# Fitting a nanobody to an antitoxin domain

How can a binder cover hydrophobic side chains and exposed backbone while accommodating the charges around them? That is the problem posed by this site on an Idiomarinaceae protein containing an antitoxin Xre/MbcA/ParS-like toxin-binding domain.

Target: MHHEHYIPKTAQQPLKLTLKQKLGLPEDYPAMGDAIVQGFTFGVVASLAHETELSETEILNALNLPDRNKVQKRKRRRFTRVESNRIYALIEAIEASESLFEGKVCAAINWLKKPCKRLGGRSPIENLNSFFEFQQVISVIHRLEYGVFN

Starting nanobody: QVQLVESGGGLVQAGGSLRLSCAASGFDVEDYIMGWYRQAPGKQRELVAAISSFGITIYGDSVKGRFTISRGNAKNTVYLQMNSLSVEDTAVYYCARKYLFSEGGGSEEDVEYWGQGTQVTVSS

The predicted pose of the binder on its target:
Amino acid sequence: MHHEHYIPKTAQQPLKLTLKQKLGLPEDYPAMGDAIVQGFTFGVVASLAHETELSETEILNALNLPDRNKVQKRKRRRFTRVESNRIYALIEAIEASESLFEGKVCAAINWLKKPCKRLGGRSPIENLNSFFEFQQVISVIHRLEYGVFN
Amino acid sequence: QVQLVESGGGLVQAGGSLRLSCAASGFDVEDYIMGWYRQAPGKQRELVAAISSFGITIYGDSVKGRFTISRGNAKNTVYLQMNSLSVEDTAVYYCARKYLFSEGGGSEEDVEYWGQGTQVTVSS
Repeated sequence: MHHEHYIPKTAQQPLKLTLKQKLGLPEDYPAMGDAIVQGFTFGVVASLAHETELSETEILNALNLPDRNKVQKRKRRRFTRVESNRIYALIEAIEASESLFEGKVCAAINWLKKPCKRLGGRSPIENLNSFFEFQQVISVIHRLEYGVFN
Repeated sequence: QVQLVESGGGLVQAGGSLRLSCAASGFDVEDYIMGWYRQAPGKQRELVAAISSFGITIYGDSVKGRFTISRGNAKNTVYLQMNSLSVEDTAVYYCARKYLFSEGGGSEEDVEYWGQGTQVTVSS
């Protein structure tokens, strides 16, 4: 029996979509590689900001990315491969850090923004602009999860 | 200015087909998540189909296998091919530019811009 305006439980089922899935990104490794080479659109940054409540400006500044106007003036109107790798690294860092906080995106974002001693006093989000920096962020997350008395 | 203009609606017999078009201006459809929604009389608006900037598609359960979303980048247009139509497909169909790929019930949180809608009526 249903009451008026009671939302059916099937319509309320929790969605267990990853951040990549919510952003409409390819799930398999070769297709993601092709997407990065092709270049992400600015729409990916807008979607990421919407989902995480980071501002577009915070994302662009942290990742040293051109603003919307500069991207839209390009012939392809897309981020470069290098820039797209930075966006991918942020997505990966968010997904990885969610495990520290039992899947709570807000807590993961807050952690990514705080100064971190293991990163020389810089925040994790400031350390995603090269592969080596990204690896250090992932290493810190793994140490917090598995092997070090925090 | 972002605008979404639907066309191609009309009256069709059950078992027939229609193709809806959504002409976009102010942005390129290739760069965003685009979707089709519908609203039957007395019902909530529901996701019919969506396509990501990377060509990934999703469909509502009631239309899987019958409807196909696509885009024509040269014409800056999103299409919905509707086959094997039944009376239950009668609705106003809306084009949308979306923030998120996954369907969350059609809330404003997921949709950034709506079109004006086009009526589809399926007669028995």

Every structure and binding effect here is computed rather than measured. Numbering runs sequentially along each chain, without an antibody scheme. Each step mutates the reference, the best binder so far, and the contact partners named belong to the target.

## CDR3 and the interface rim

Problem: Leu100 in CDR3 rests against Lys22, His50 and Glu51. What does p.Leu100Trp do?

Solution: It is predicted to weaken binding. Tryptophan keeps Lys22 and His50 but loses Glu51, perhaps because its double ring fits awkwardly.

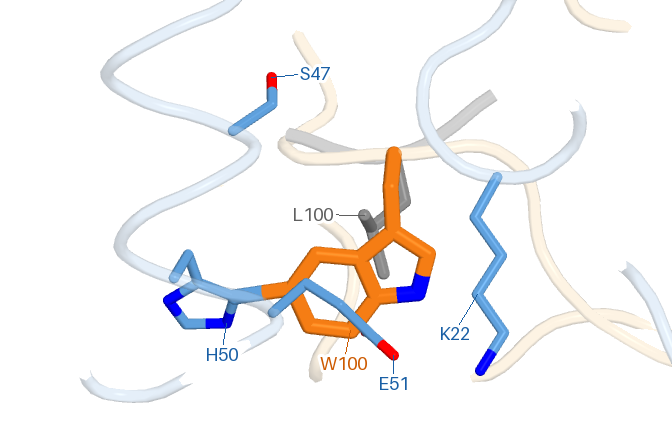
Mutation p.Leu100Trp, old side chain gray and new orange, with target Lys22, His50 and Glu51 in blue. Here and below, any dashes link polar atoms that lie close in one sampled model; the text follows the consensus of the predictions, so the two can differ.

Problem: How does p.Leu100Tyr fare among the same three partners?

Solution: It ranks worse. Tyrosine holds only His50, and binder Tyr32 and Ile56 also lose contacts. Its hydroxyl may be hard to accommodate.

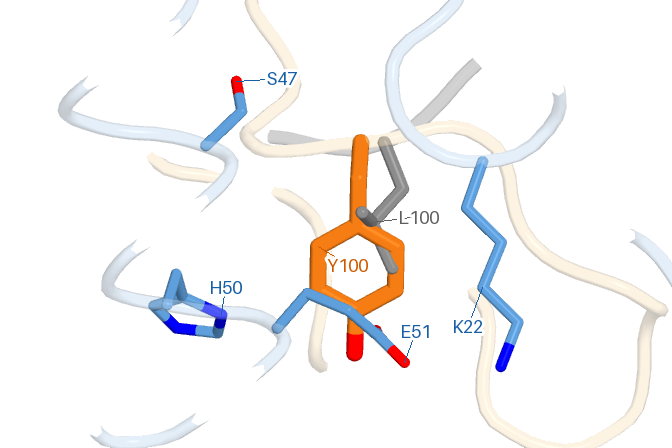
Mutation p.Leu100Tyr beside target Lys22, His50 and Glu51.

Problem: Glu30 grazes Arg78, and Glu109 grazes His50. What follows from p.Glu30Leu with p.Glu109Ala?

Solution: Predicted binding hardly changes, so the reference stays. Both replacements remain peripheral, which may explain why, although binder Glu103 gains a salt bridge to Lys22.

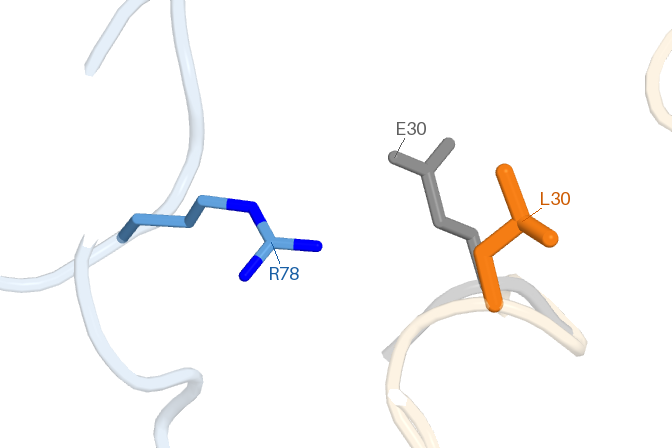
Mutation p.Glu30Leu near target Arg78.

Problem: Ser102 only brushes Leu17. Does p.Ser102Leu matter?

Solution: It ranks about level and is set aside. Leucine skims Leu17 and Lys22, probably burying little surface.

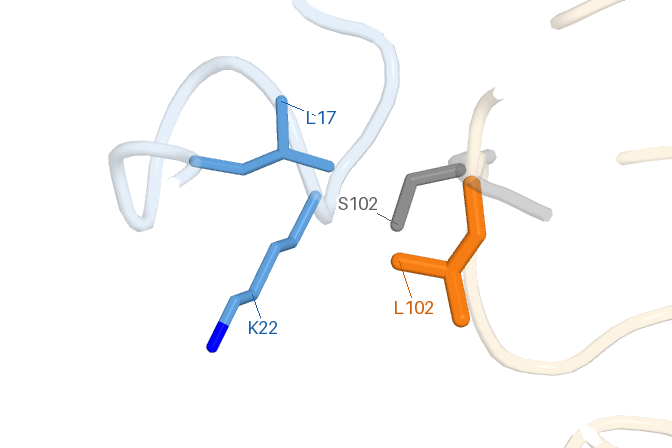
Mutation p.Ser102Leu with target Leu17 and Lys22.

## The backbone at target Lys22

Problem: Tyr32 lies against Gly43 and hydrogen-bonds to Arg68. Phe101 covers Lys22 and Gly24, with a backbone-to-backbone hydrogen bond to Lys22. What about p.Tyr32Gln with p.Phe101Arg?

Solution: The pair is expected to hurt greatly. Arginine keeps the backbone bond, touches Gln21 and Lys22 and pairs with Glu27, but leaves Gly24, while Gln32 has no stable partner. Lost packing at either position could be responsible.

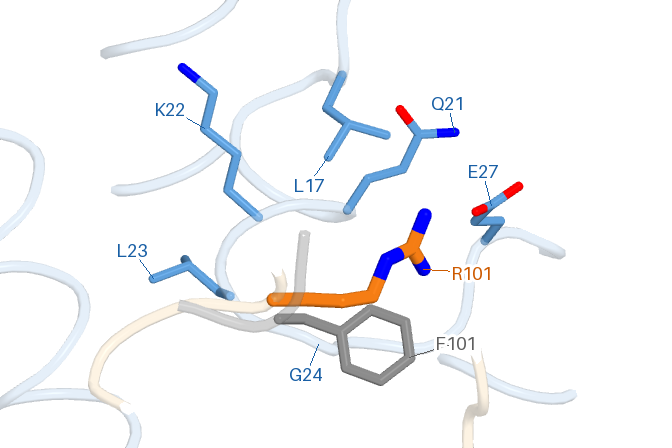
Mutation p.Phe101Arg among target Gln21, Lys22, Gly24 and Glu27.

Problem: With Phe101 still over Lys22 and Gly24, what does p.Phe101Leu do alone?

Solution: It is predicted to strengthen binding and becomes the reference. Leucine retains the backbone bond and Gly24 but stops packing against Lys22, and binder Ile56 leaves Pro26. A smaller hydrophobic group may sit more comfortably here.

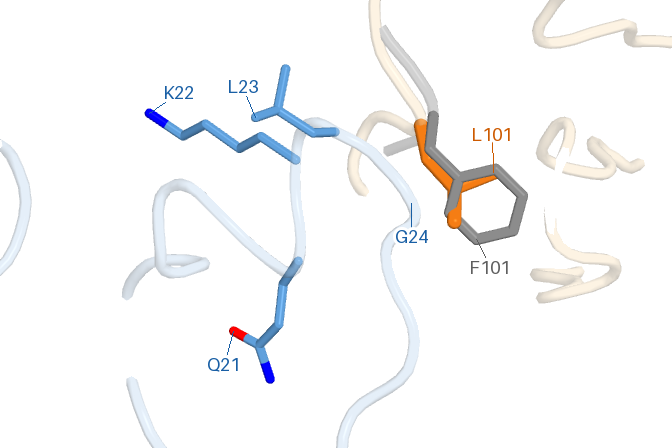
Mutation p.Phe101Leu beside target Lys22 and Gly24.

Problem: Leu101 now meets Lys22 and Gly24, while Glu103 has no lasting contact. How does p.Leu101Phe with p.Glu103Tyr compare?

Solution: This step ranks worse. Phe101 again lies against Lys22 and Tyr103 reaches Leu17, but the binder shifts and its Phe54 loses Val44. Undoing the previous gain plausibly contributes; tyrosine's own effect is unknown.

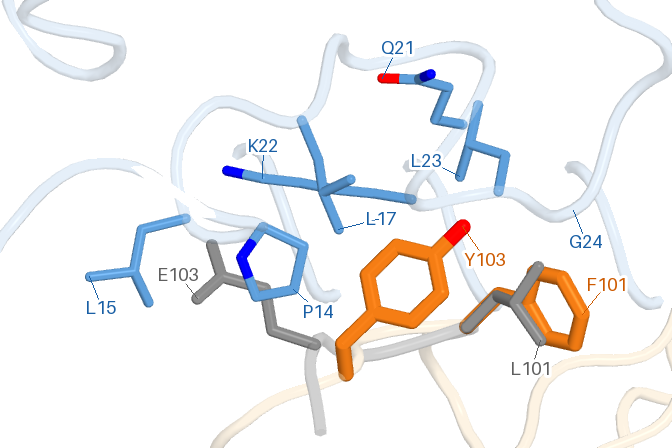
Mutations p.Leu101Phe and p.Glu103Tyr with target Leu17, Lys22 and Gly24.

## From target Thr41 to His50

Problem: Tyr99 leans on His50 and makes a backbone hydrogen bond with Ser47. What happens with p.Tyr99Thr?

Solution: Binding is predicted to diminish sharply. The hydrogen bond survives, but the His50 contact goes, as does binder Tyr32's contact with Gly43. Threonine is probably too short, and packing gained elsewhere does not appear to compensate.

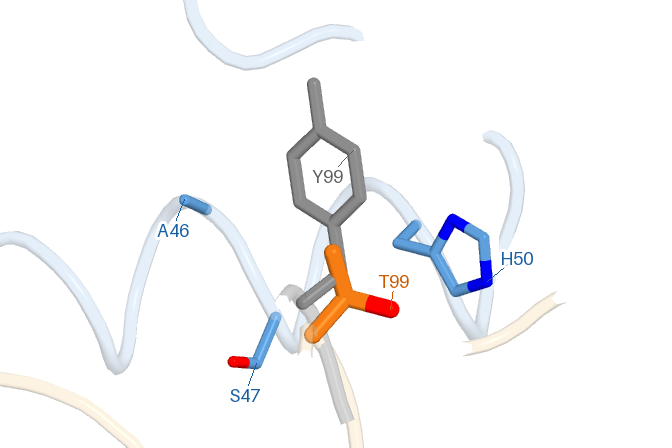
Mutation p.Tyr99Thr facing target Ala46, Ser47 and His50.

Problem: Asp31 in CDR1 touches Thr41, shares a backbone hydrogen bond with it and forms a salt bridge with Arg78. What does p.Asp31Glu change?

Solution: It is expected to help and is carried forward. Glutamate keeps both Thr41 interactions but loses the salt bridge, while binder Ile56 regains Pro26. These contacts do not clearly explain the gain.

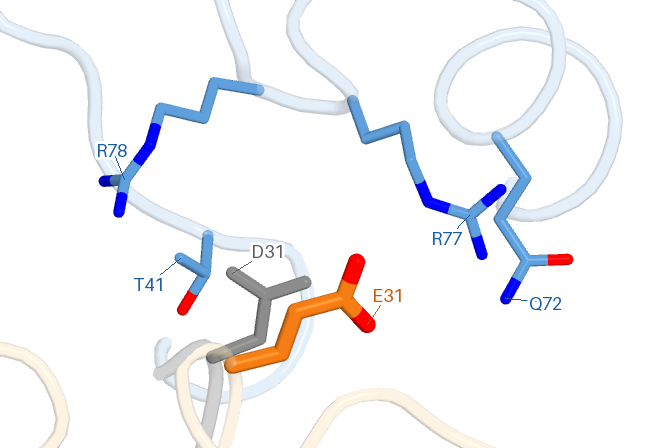
Mutation p.Asp31Glu near target Thr41, Arg77 and Arg78.

Problem: Ile33 lightly touches Lys22, Leu23 and Ser47, as Ser102 does Leu17. Where does p.Ile33Phe with p.Ser102Trp rank?

Solution: It ranks far worse. Phe33 presses on Leu23 and Ser47, and Trp102 on Leu17, yet the binder moves and its Ser52, Phe54 and Ile56 lose contacts. Bulk at either position may dislodge CDR2.

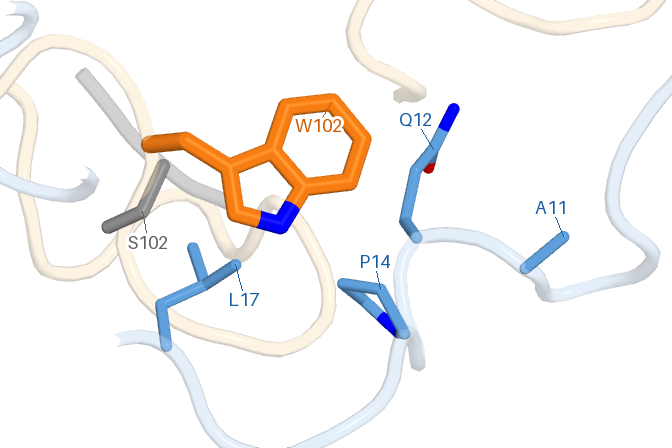
Mutation p.Ser102Trp beside target Pro14 and Leu17.

Problem: Tyr99 still engages Ser47 and His50. What comes of p.Tyr99Met?

Solution: Weaker binding is predicted. Methionine keeps the Ser47 bond and touches Ala46 and His50, while binder Ile56 loses Leu25. Taken with threonine, this suggests that histidine favors a flat aromatic neighbor.

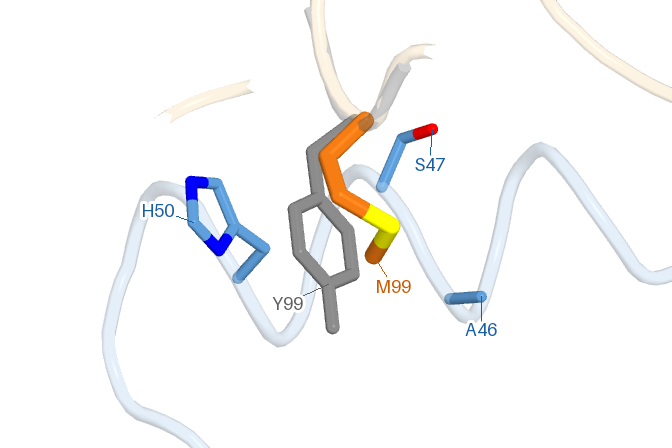
Mutation p.Tyr99Met facing target Ala46, Ser47 and His50.

## CDR2 and its neighboring loops

Problem: Ile56 covers Leu25 and Pro26, while Leu101 bonds to Lys22 and touches Gly24. What is the effect of p.Ile56Trp with p.Leu101His?

Solution: Together they are expected to hurt badly. Trp56 keeps only Pro26, which binder Phe54 loses, whereas His101 preserves leucine's contacts. Disturbed CDR2 packing or histidine's polarity could be the cause.

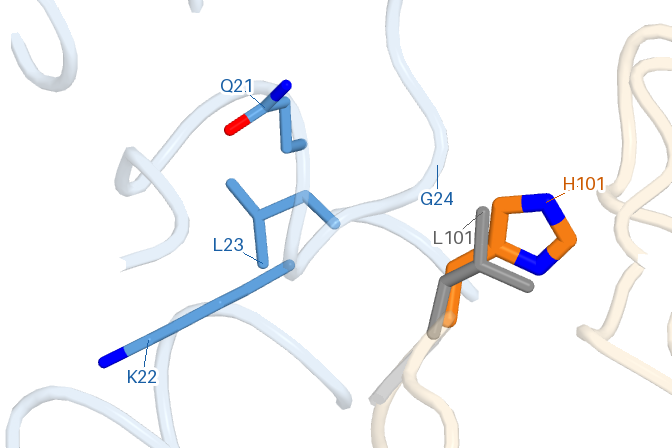
Mutation p.Leu101His beside target Lys22 and Gly24.

Problem: Glu31 holds Thr41, and Ile56 meets Leu25 and Pro26. How about p.Glu31Arg with p.Ile56Phe?

Solution: The design ranks far worse. Its placement is too uncertain to assign contacts. Repulsion from nearby target arginines and crowding in CDR2 are both possible.

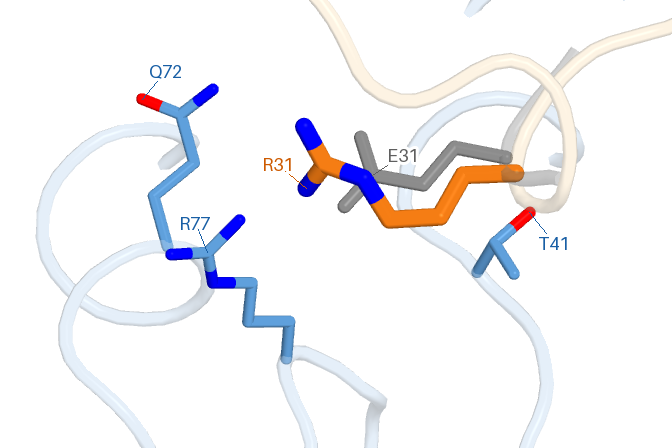
Mutation p.Glu31Arg with target Thr41, Gln72 and Arg77.

## CDR3 between target Leu17 and Glu51

Problem: Leu100 contacts Lys22, His50 and Glu51, and Ser102 scarcely reaches Leu17. What do p.Leu100Phe and p.Ser102Arg do together?

Solution: They are predicted to boost binding, giving a new reference. Phe100 keeps leucine's partners, and Arg102 settles against Leu17 despite the like charge of nearby Lys22. Binder Asp28 gains a hydrogen bond to Gln72, binder Ile33 meets Leu23, and binder Glu31 trades Thr41 packing for a backbone bond to Gly43. The benefit may be spread across the interface.

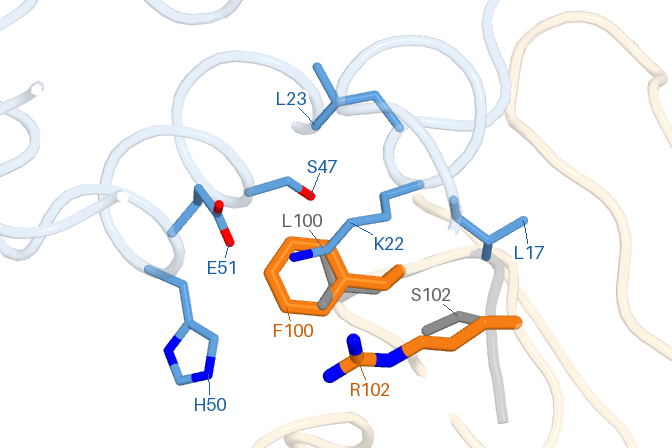
Mutations p.Leu100Phe and p.Ser102Arg among target Leu17, Lys22, His50 and Glu51.

Problem: Phe100 now touches Lys22, His50 and Glu51. What happens with p.Phe100Leu while Arg102 stays?

Solution: The ranking is essentially unchanged, so Phe100 remains. Leucine holds Lys22 and Glu51. The CDR1 contact changes just described reverse, and binder Tyr32 bonds to Arg68. This points to Arg102 as the likelier source of the preceding gain, perhaps through its long chain lying against Leu17.

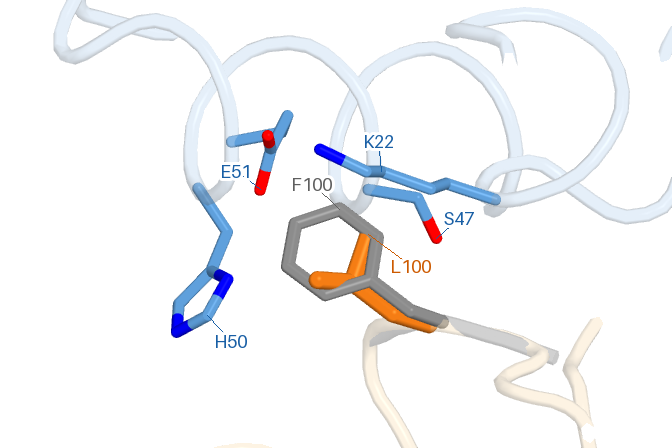
Mutation p.Phe100Leu beside target Lys22, His50 and Glu51.

## The whole interface

The best design carries p.Asp31Glu, p.Leu100Phe, p.Phe101Leu and p.Ser102Arg. It ranks far better than the start, and its interface is predicted with confidence.

Final sequence: QVQLVESGGGLVQAGGSLRLSCAASGFDVEEYIMGWYRQAPGKQRELVAAISSFGITIYGDSVKGRFTISRGNAKNTVYLQMNSLSVEDTAVYYCARKYFLREGGGSEEDVEYWGQGTQVTVSS

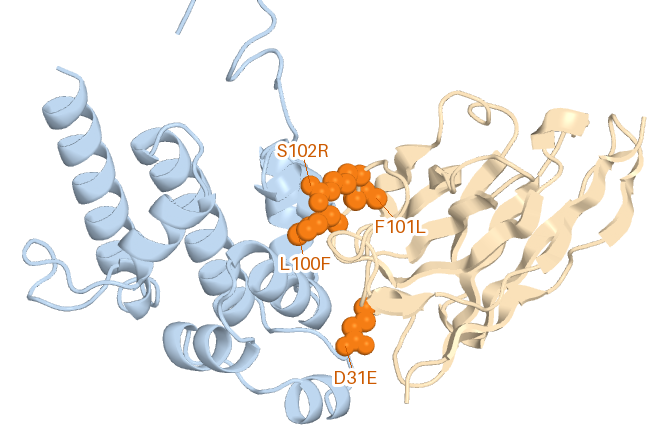
The final complex, target pale blue and binder pale orange, with side chains that differ from the start as orange spheres.

What does this target want? In the binder's CDR3, the predictions favor aromatic Tyr99 against His50, a compact hydrophobic Leu101 over Gly24, and probably Arg102 against Leu17. Position 100 accepts leucine or phenylalanine, which both preserve the Glu51 contact. In CDR1, glutamate is preferred to aspartate at 31, and the final model pairs binder Asp28, Glu30 and Glu31 with target Arg77, Arg78 and Arg68. In CDR2, Phe54 and Ile56 cover the hydrophobic patch around target Leu25.

The predictions disfavor tryptophan or tyrosine at 100 and threonine or methionine at 99. Larger rings at 33 or 56, arginine at 31, glutamine at 32, polar residues at 101 and tryptophan at 102 also warrant caution, although each appears only alongside another mutation.